# Reading an antibody interface with Enterocin A Immunity

The target is Enterocin A Immunity from Ligilactobacillus: MSDKQELVLALERFDKACQNDYVNDTVNKTAVSLKKNENAAQEAKWAYQRLNQTMLAEHLKLDDEAKTALATIKKIAESDGALGGLNTFNATNVW

The starting binder is an antibody Fv: VH: EVQLVQSGAEVKKPGESLKISCKGSGYTDPLTSIGWVRQMPGKGLEWMGIIRLEYSLIRYSPSFQGQVTISADKSITTAYLQWSSLKASDTAMYYCARYNFLSTDDDSLLWGQGTLVTVSS VL: DIVMTQTPLSSPVTLGQPASISCRSSQSLLYDDADEVFSWLQQRPGQPPRLLIYEASNRASGVPDRFSGSGAGTDFTLKISRVEAEDVGVYYCMQSLLSPWTFGGGTKVEIK

The site is a helical surface where nonpolar target residues V8, L9, A31 and V32 lie among acidic E12 and D15 and several lysines. Numbering runs sequentially along each chain, without an antibody numbering scheme. All structures and binding outcomes here are computed, not measured. Each trial mutates the template, the best design so far.

## 1. Heavy-chain Y55F + light-chain D32I

With Y55F + D32I present, predicted binding appears greatly diminished. Heavy-chain Y55 rests against target L9, E12 and R13, while light-chain D32 grazes target S33. Both mutations remove polar groups, but the variant cannot be placed reliably, leaving the cause open.

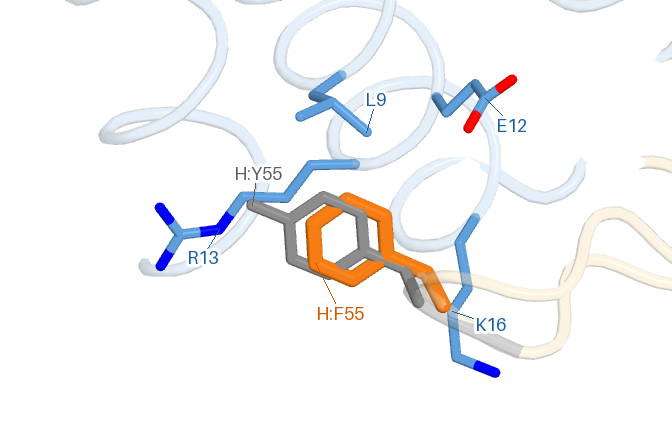
Heavy-chain Y55F is shown with the old side chain gray, the new one orange, and target L9, E12, R13 and K16 blue. Each close-up shows one of several predicted models, with close polar atoms joined by dashes; some don't hold up in repeat predictions, and the text doesn't count them.

## 2. Heavy-chain R52A + light-chain V37E

The modelled grip of the R52A + V37E variant loosens. Alanine cannot keep heavy-chain R52's salt bridge to target E12, and glutamate puts charge where light-chain V37 meets nonpolar target V32. Either could hurt, though the new pose is uncertain.

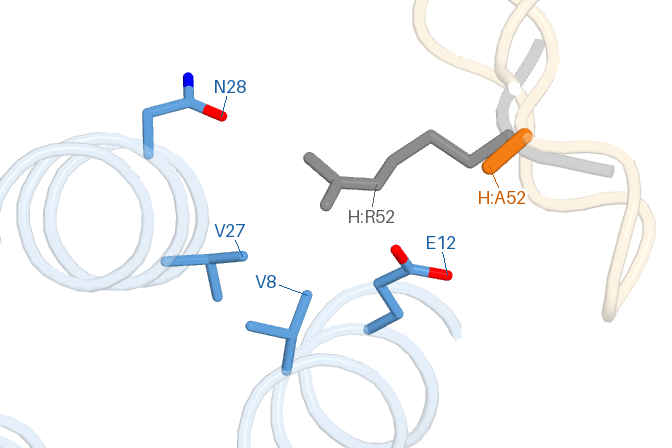
Heavy-chain R52A is overlaid on the template pose beside target V8, E12, V27 and N28.

## 3. Heavy-chain R52S + L57S

Should R52S + L57S be adopted, the target is expected to be held far more weakly. No dependable pose emerges. Small, neutral serines probably replace neither R52's pairing with target E12 nor L57's packing along target E12, D15 and K16.

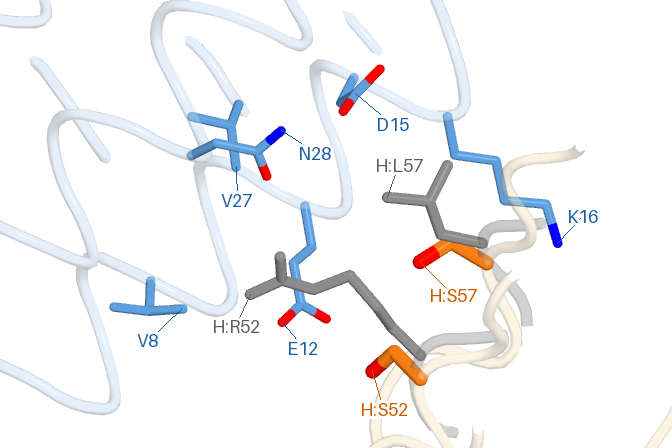
Heavy-chain R52S + L57S is overlaid on the template pose near target E12, D15 and K16.

## 4. Heavy-chain L57E + L102W

In the presence of L57E + L102W, computed binding appears sharply diminished. Glutamate may be repelled by target E12 and D15, while tryptophan may crowd the space L102 fills against target K4, Q5, V8 and L34. Without a trustworthy pose, both remain inferences.

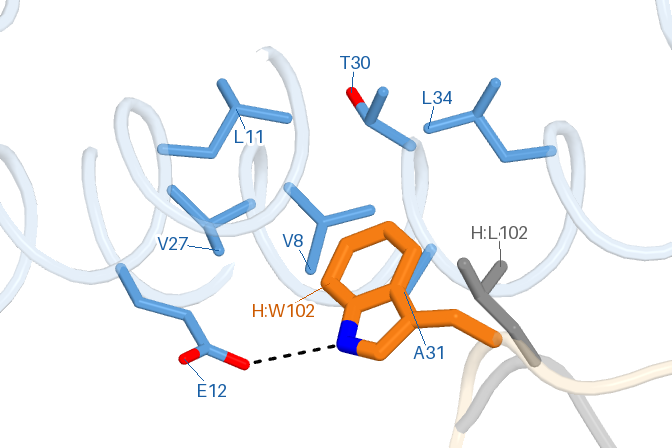
Heavy-chain L102W is shown with target V8, L11, A31 and L34.

## 5. Heavy-chain S56D + L102Y

The predicted grip of the S56D + L102Y variant loosens greatly. S56 has a backbone hydrogen bond with target K16, and L102 again gives way to a larger aromatic residue. Poor fit is plausible, but the geometry is unresolved and the aspartate may contribute.

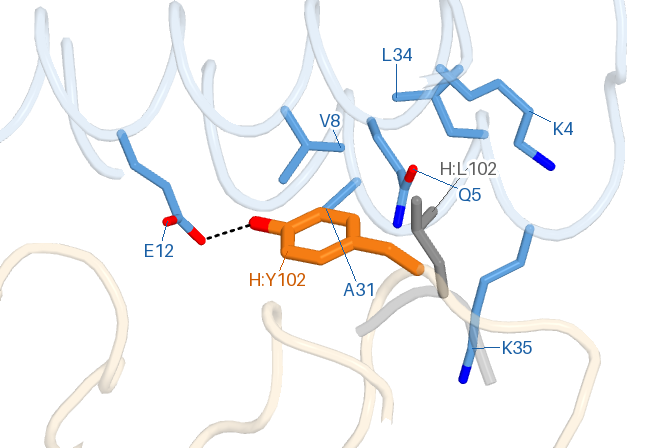
Heavy-chain L102Y is shown with target K4, Q5, V8 and L34.

## 6. Heavy-chain F101L + light-chain E36A

Should F101L + E36A be adopted, the target is predicted to be held more tightly. Heavy-chain L101 keeps phenylalanine's contact with target A31, which neighboring L102 now also reaches. Light-chain E36 has no stable partner, whereas A36 brushes target K35, and light-chain A34 gains packing against target K36. Smaller side chains may let the loops settle closer. Both mutations enter the template.

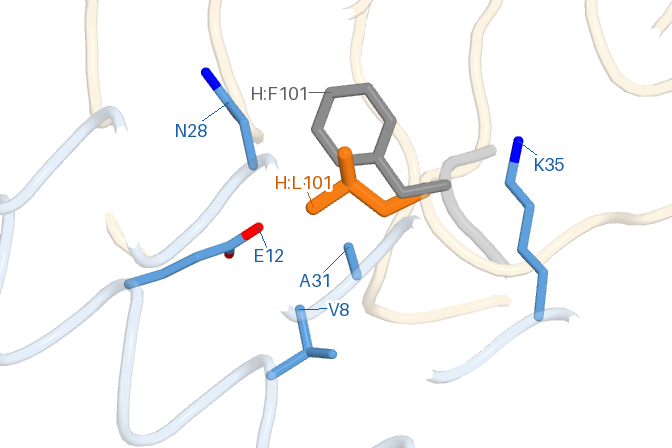
Heavy-chain F101L is shown with target N28, A31 and K35.

## 7. Heavy-chain L102D + light-chain D32T

With L102D + D32T present, modelled binding appears diminished, and no clear pose forms. Aspartate probably suits heavy-chain L102's nonpolar partners, target V8, A31 and L34, poorly. In this template, light-chain D32 hydrogen-bonds to target S33 but lies near like-charged target E43, so replacing it could cut either way.

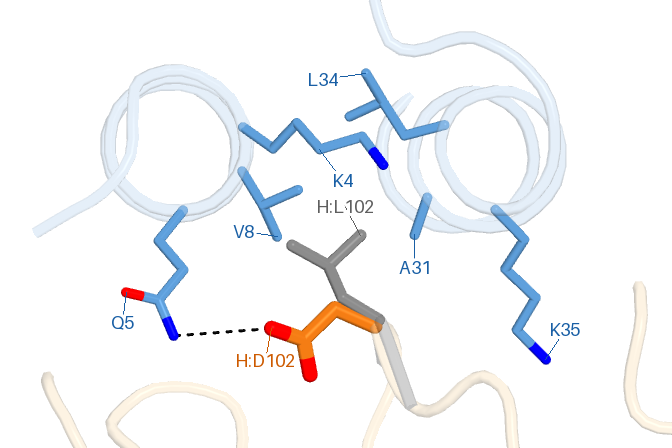
Heavy-chain L102D is shown with target V8, A31 and L34.

## 8. Heavy-chain L31D + R52S

The computed grip of the L31D + R52S variant loosens considerably. L31 covers target Q5, V8 and L9, while R52 bonds with target E12 and N28. Charging a hydrophobic contact and removing a salt bridge could both be costly, although the variant's placement is uncertain.

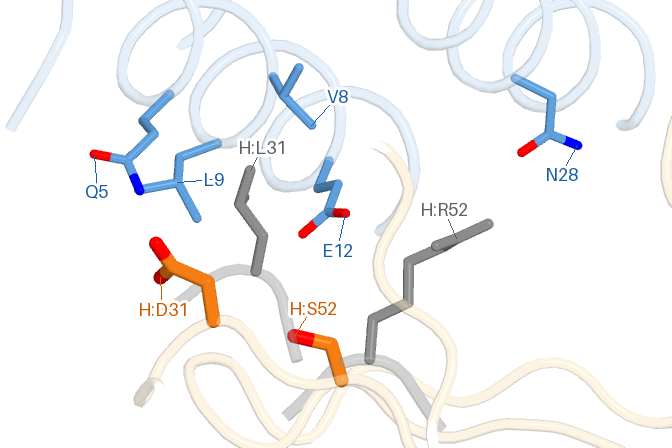
Heavy-chain L31D + R52S is overlaid on the template pose near target V8, L9 and E12.

## 9. Heavy-chain Y55I + S56E

Should Y55I + S56E be adopted, the target is expected to be held about equally tightly. I55 loses tyrosine's contact with target L9 but retains packing against E12 and R13 and a backbone hydrogen bond with K16. E56 only skims that lysine, losing serine's backbone bond. The aromatic ring seems dispensable in this pairing, and the template stays.

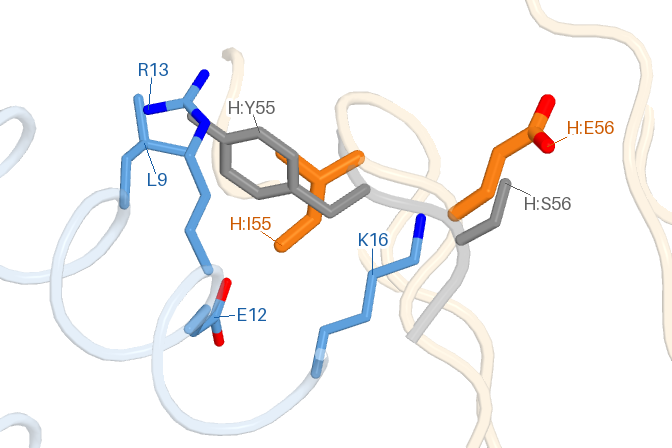
Heavy-chain Y55I + S56E is shown with target L9, E12, R13 and K16.

## 10. Light-chain L29S + Y31F

In the presence of L29S + Y31F, predicted binding appears greatly enhanced. Y31 lies against target K29, V32 and S33, yet F31 makes no lasting contact. S29 just reaches target K29, where L29 has no steady partner.

The pose shifts. Heavy-chain P30 and L57 gain packing against target M1 and R13, respectively, and heavy-chain L101 gains a backbone hydrogen bond with target K35, while some packing against target L9 and E12 disappears. The benefit may come from this rearrangement, with neither mutation separately creditable. Both enter the template.

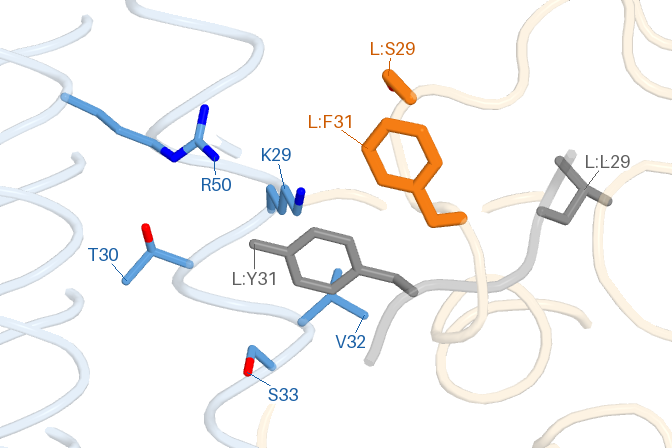
Light-chain L29S + Y31F is shown with target K29, V32 and S33.

## 11. Heavy-chain L31G + Y55F

The modelled grip of the L31G + Y55F variant loosens. Glycine gives up leucine's contacts with target Q5, V8 and L9, whereas F55 still meets L9 as tyrosine does. Lost packing at position 31 is the likelier cause, though it is not isolated.

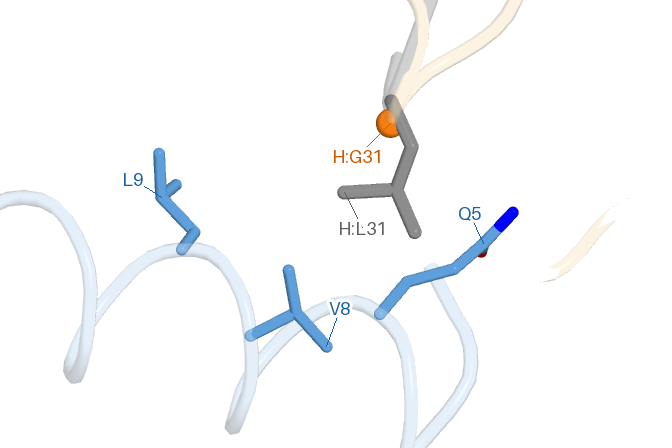
Heavy-chain L31G is shown with target Q5, V8 and L9.

## 12. Heavy-chain R52Y + light-chain S99Q

Should R52Y + S99Q be adopted, the target is predicted to be held more weakly. Heavy-chain Y52 touches target E12 without arginine's salt bridge. Light-chain Q99 merely grazes target N24 and N28, where serine has backbone hydrogen bonds. New packing elsewhere apparently fails to compensate.

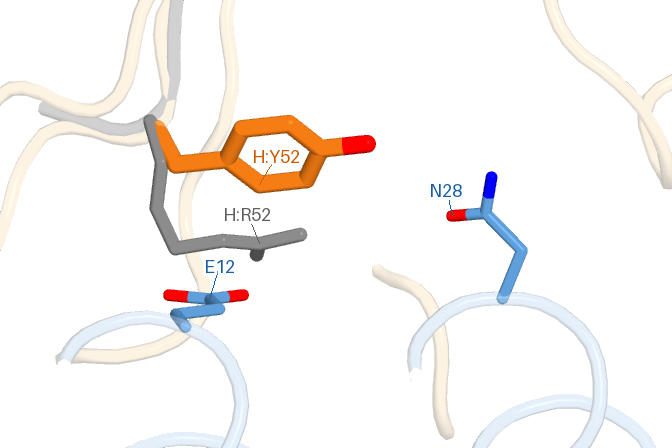
Heavy-chain R52Y is shown near target E12 and N28, with the template overlaid on the new pose.

## 13. Light-chain D32S + S99N

With D32S + S99N present, computed binding appears strongly diminished. S32 loses aspartate's faint contact with target K36. N99 hydrogen-bonds to target N24 but drops serine's link to N28. Heavy-chain packing against target M1, R13 and K35 also goes, suggesting a disturbance beyond the mutated loops.

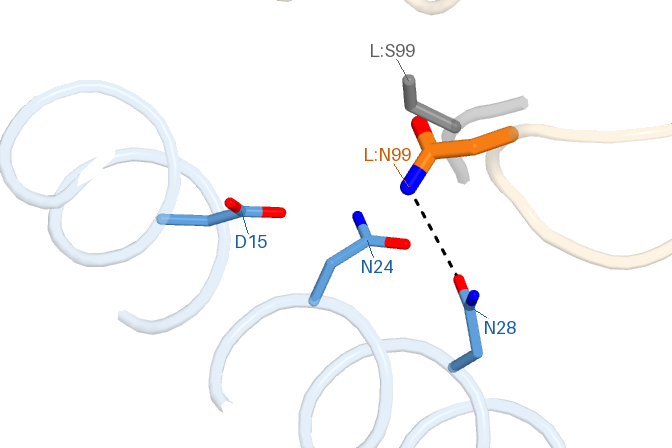
Light-chain S99N is shown with target D15, N24 and N28.

## 14. Heavy-chain S56D + light-chain A36P

The predicted grip of the S56D + A36P variant loosens sharply. Heavy-chain D56 turns a glancing contact with target K16 into a backbone hydrogen bond, but light-chain P36 loses alanine's packing against target K35. The pose shifts, and heavy-chain L101 loses its bond to that lysine. Proline's restricted backbone may reshape its loop.

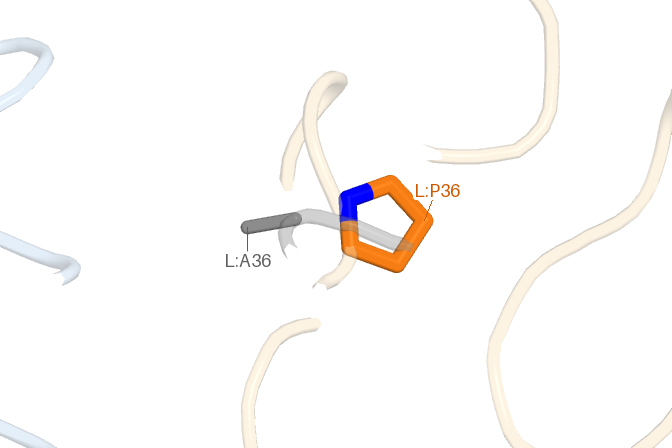
Light-chain A36P is shown with the template overlaid on the new pose and no target residue close enough to draw.

## 15. Heavy-chain R52S + light-chain F31Y

Should R52S + F31Y be adopted, the target is expected to be held more weakly. Heavy-chain S52 trades the salt bridge with target E12 for a hydrogen bond and loses packing against L9. The restored light-chain Y31 meets target K29. Lost charge pairing is a plausible cause, but the reversion may also matter.

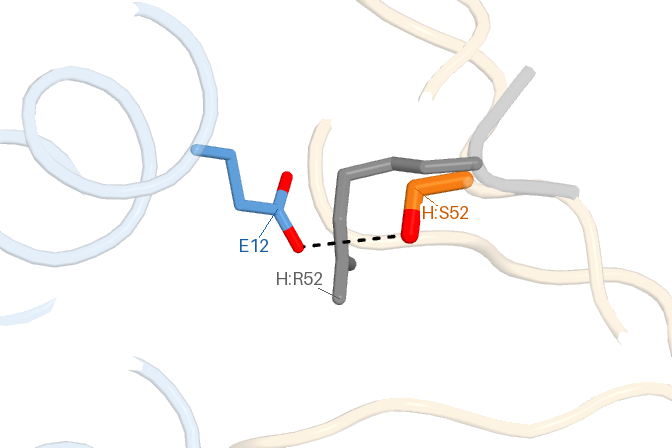
Heavy-chain R52S is shown beside target E12, with the template overlaid on the new pose.

## What the target wants

The best design comes from trial 10 and is predicted to bind far better than the start. It carries heavy-chain F101L and light-chain L29S + Y31F + E36A: VH: EVQLVQSGAEVKKPGESLKISCKGSGYTDPLTSIGWVRQMPGKGLEWMGIIRLEYSLIRYSPSFQGQVTISADKSITTAYLQWSSLKASDTAMYYCARYNLLSTDDDSLLWGQGTLVTVSS VL: DIVMTQTPLSSPVTLGQPASISCRSSQSSLFDDADAVFSWLQQRPGQPPRLLIYEASNRASGVPDRFSGSGAGTDFTLKISRVEAEDVGVYYCMQSLLSPWTFGGGTKVEIK

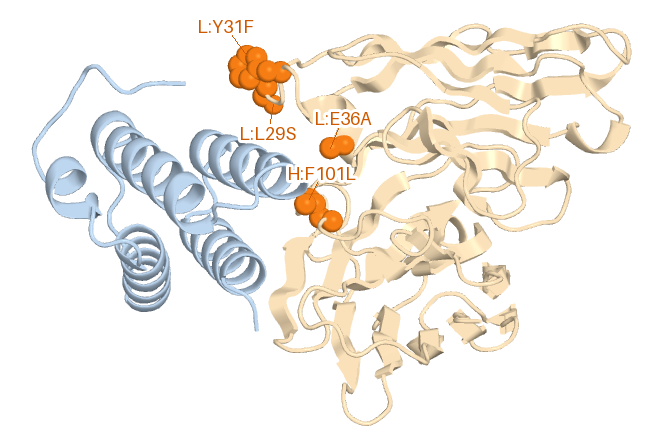
The final complex shows the target in pale blue, the binder in pale orange and the mutated side chains as orange spheres.

The predictions favor leucines at heavy-chain 31 and 102 around target V8, and at heavy-chain 57 and 101 against target R13 and A31. They also favor complementary charges: heavy-chain R52 pairs with target E12, and every variant replacing it fares worse. Further modelled salt bridges, untested by mutation, join heavy-chain R59 to target D15, light-chain D33 and D35 to target K36, and light-chain E55 to target K35.

In the light chain, the predictions prefer small A36 beside target K35, S99 beside target N24 and N28, and S29 together with F31. They argue against acids at nonpolar contacts, glycine at heavy-chain 31, large aromatics at heavy-chain 102, proline at light-chain 36 and amide side chains at light-chain 99. Because the mutations all come in pairs, each single-position preference remains an inference.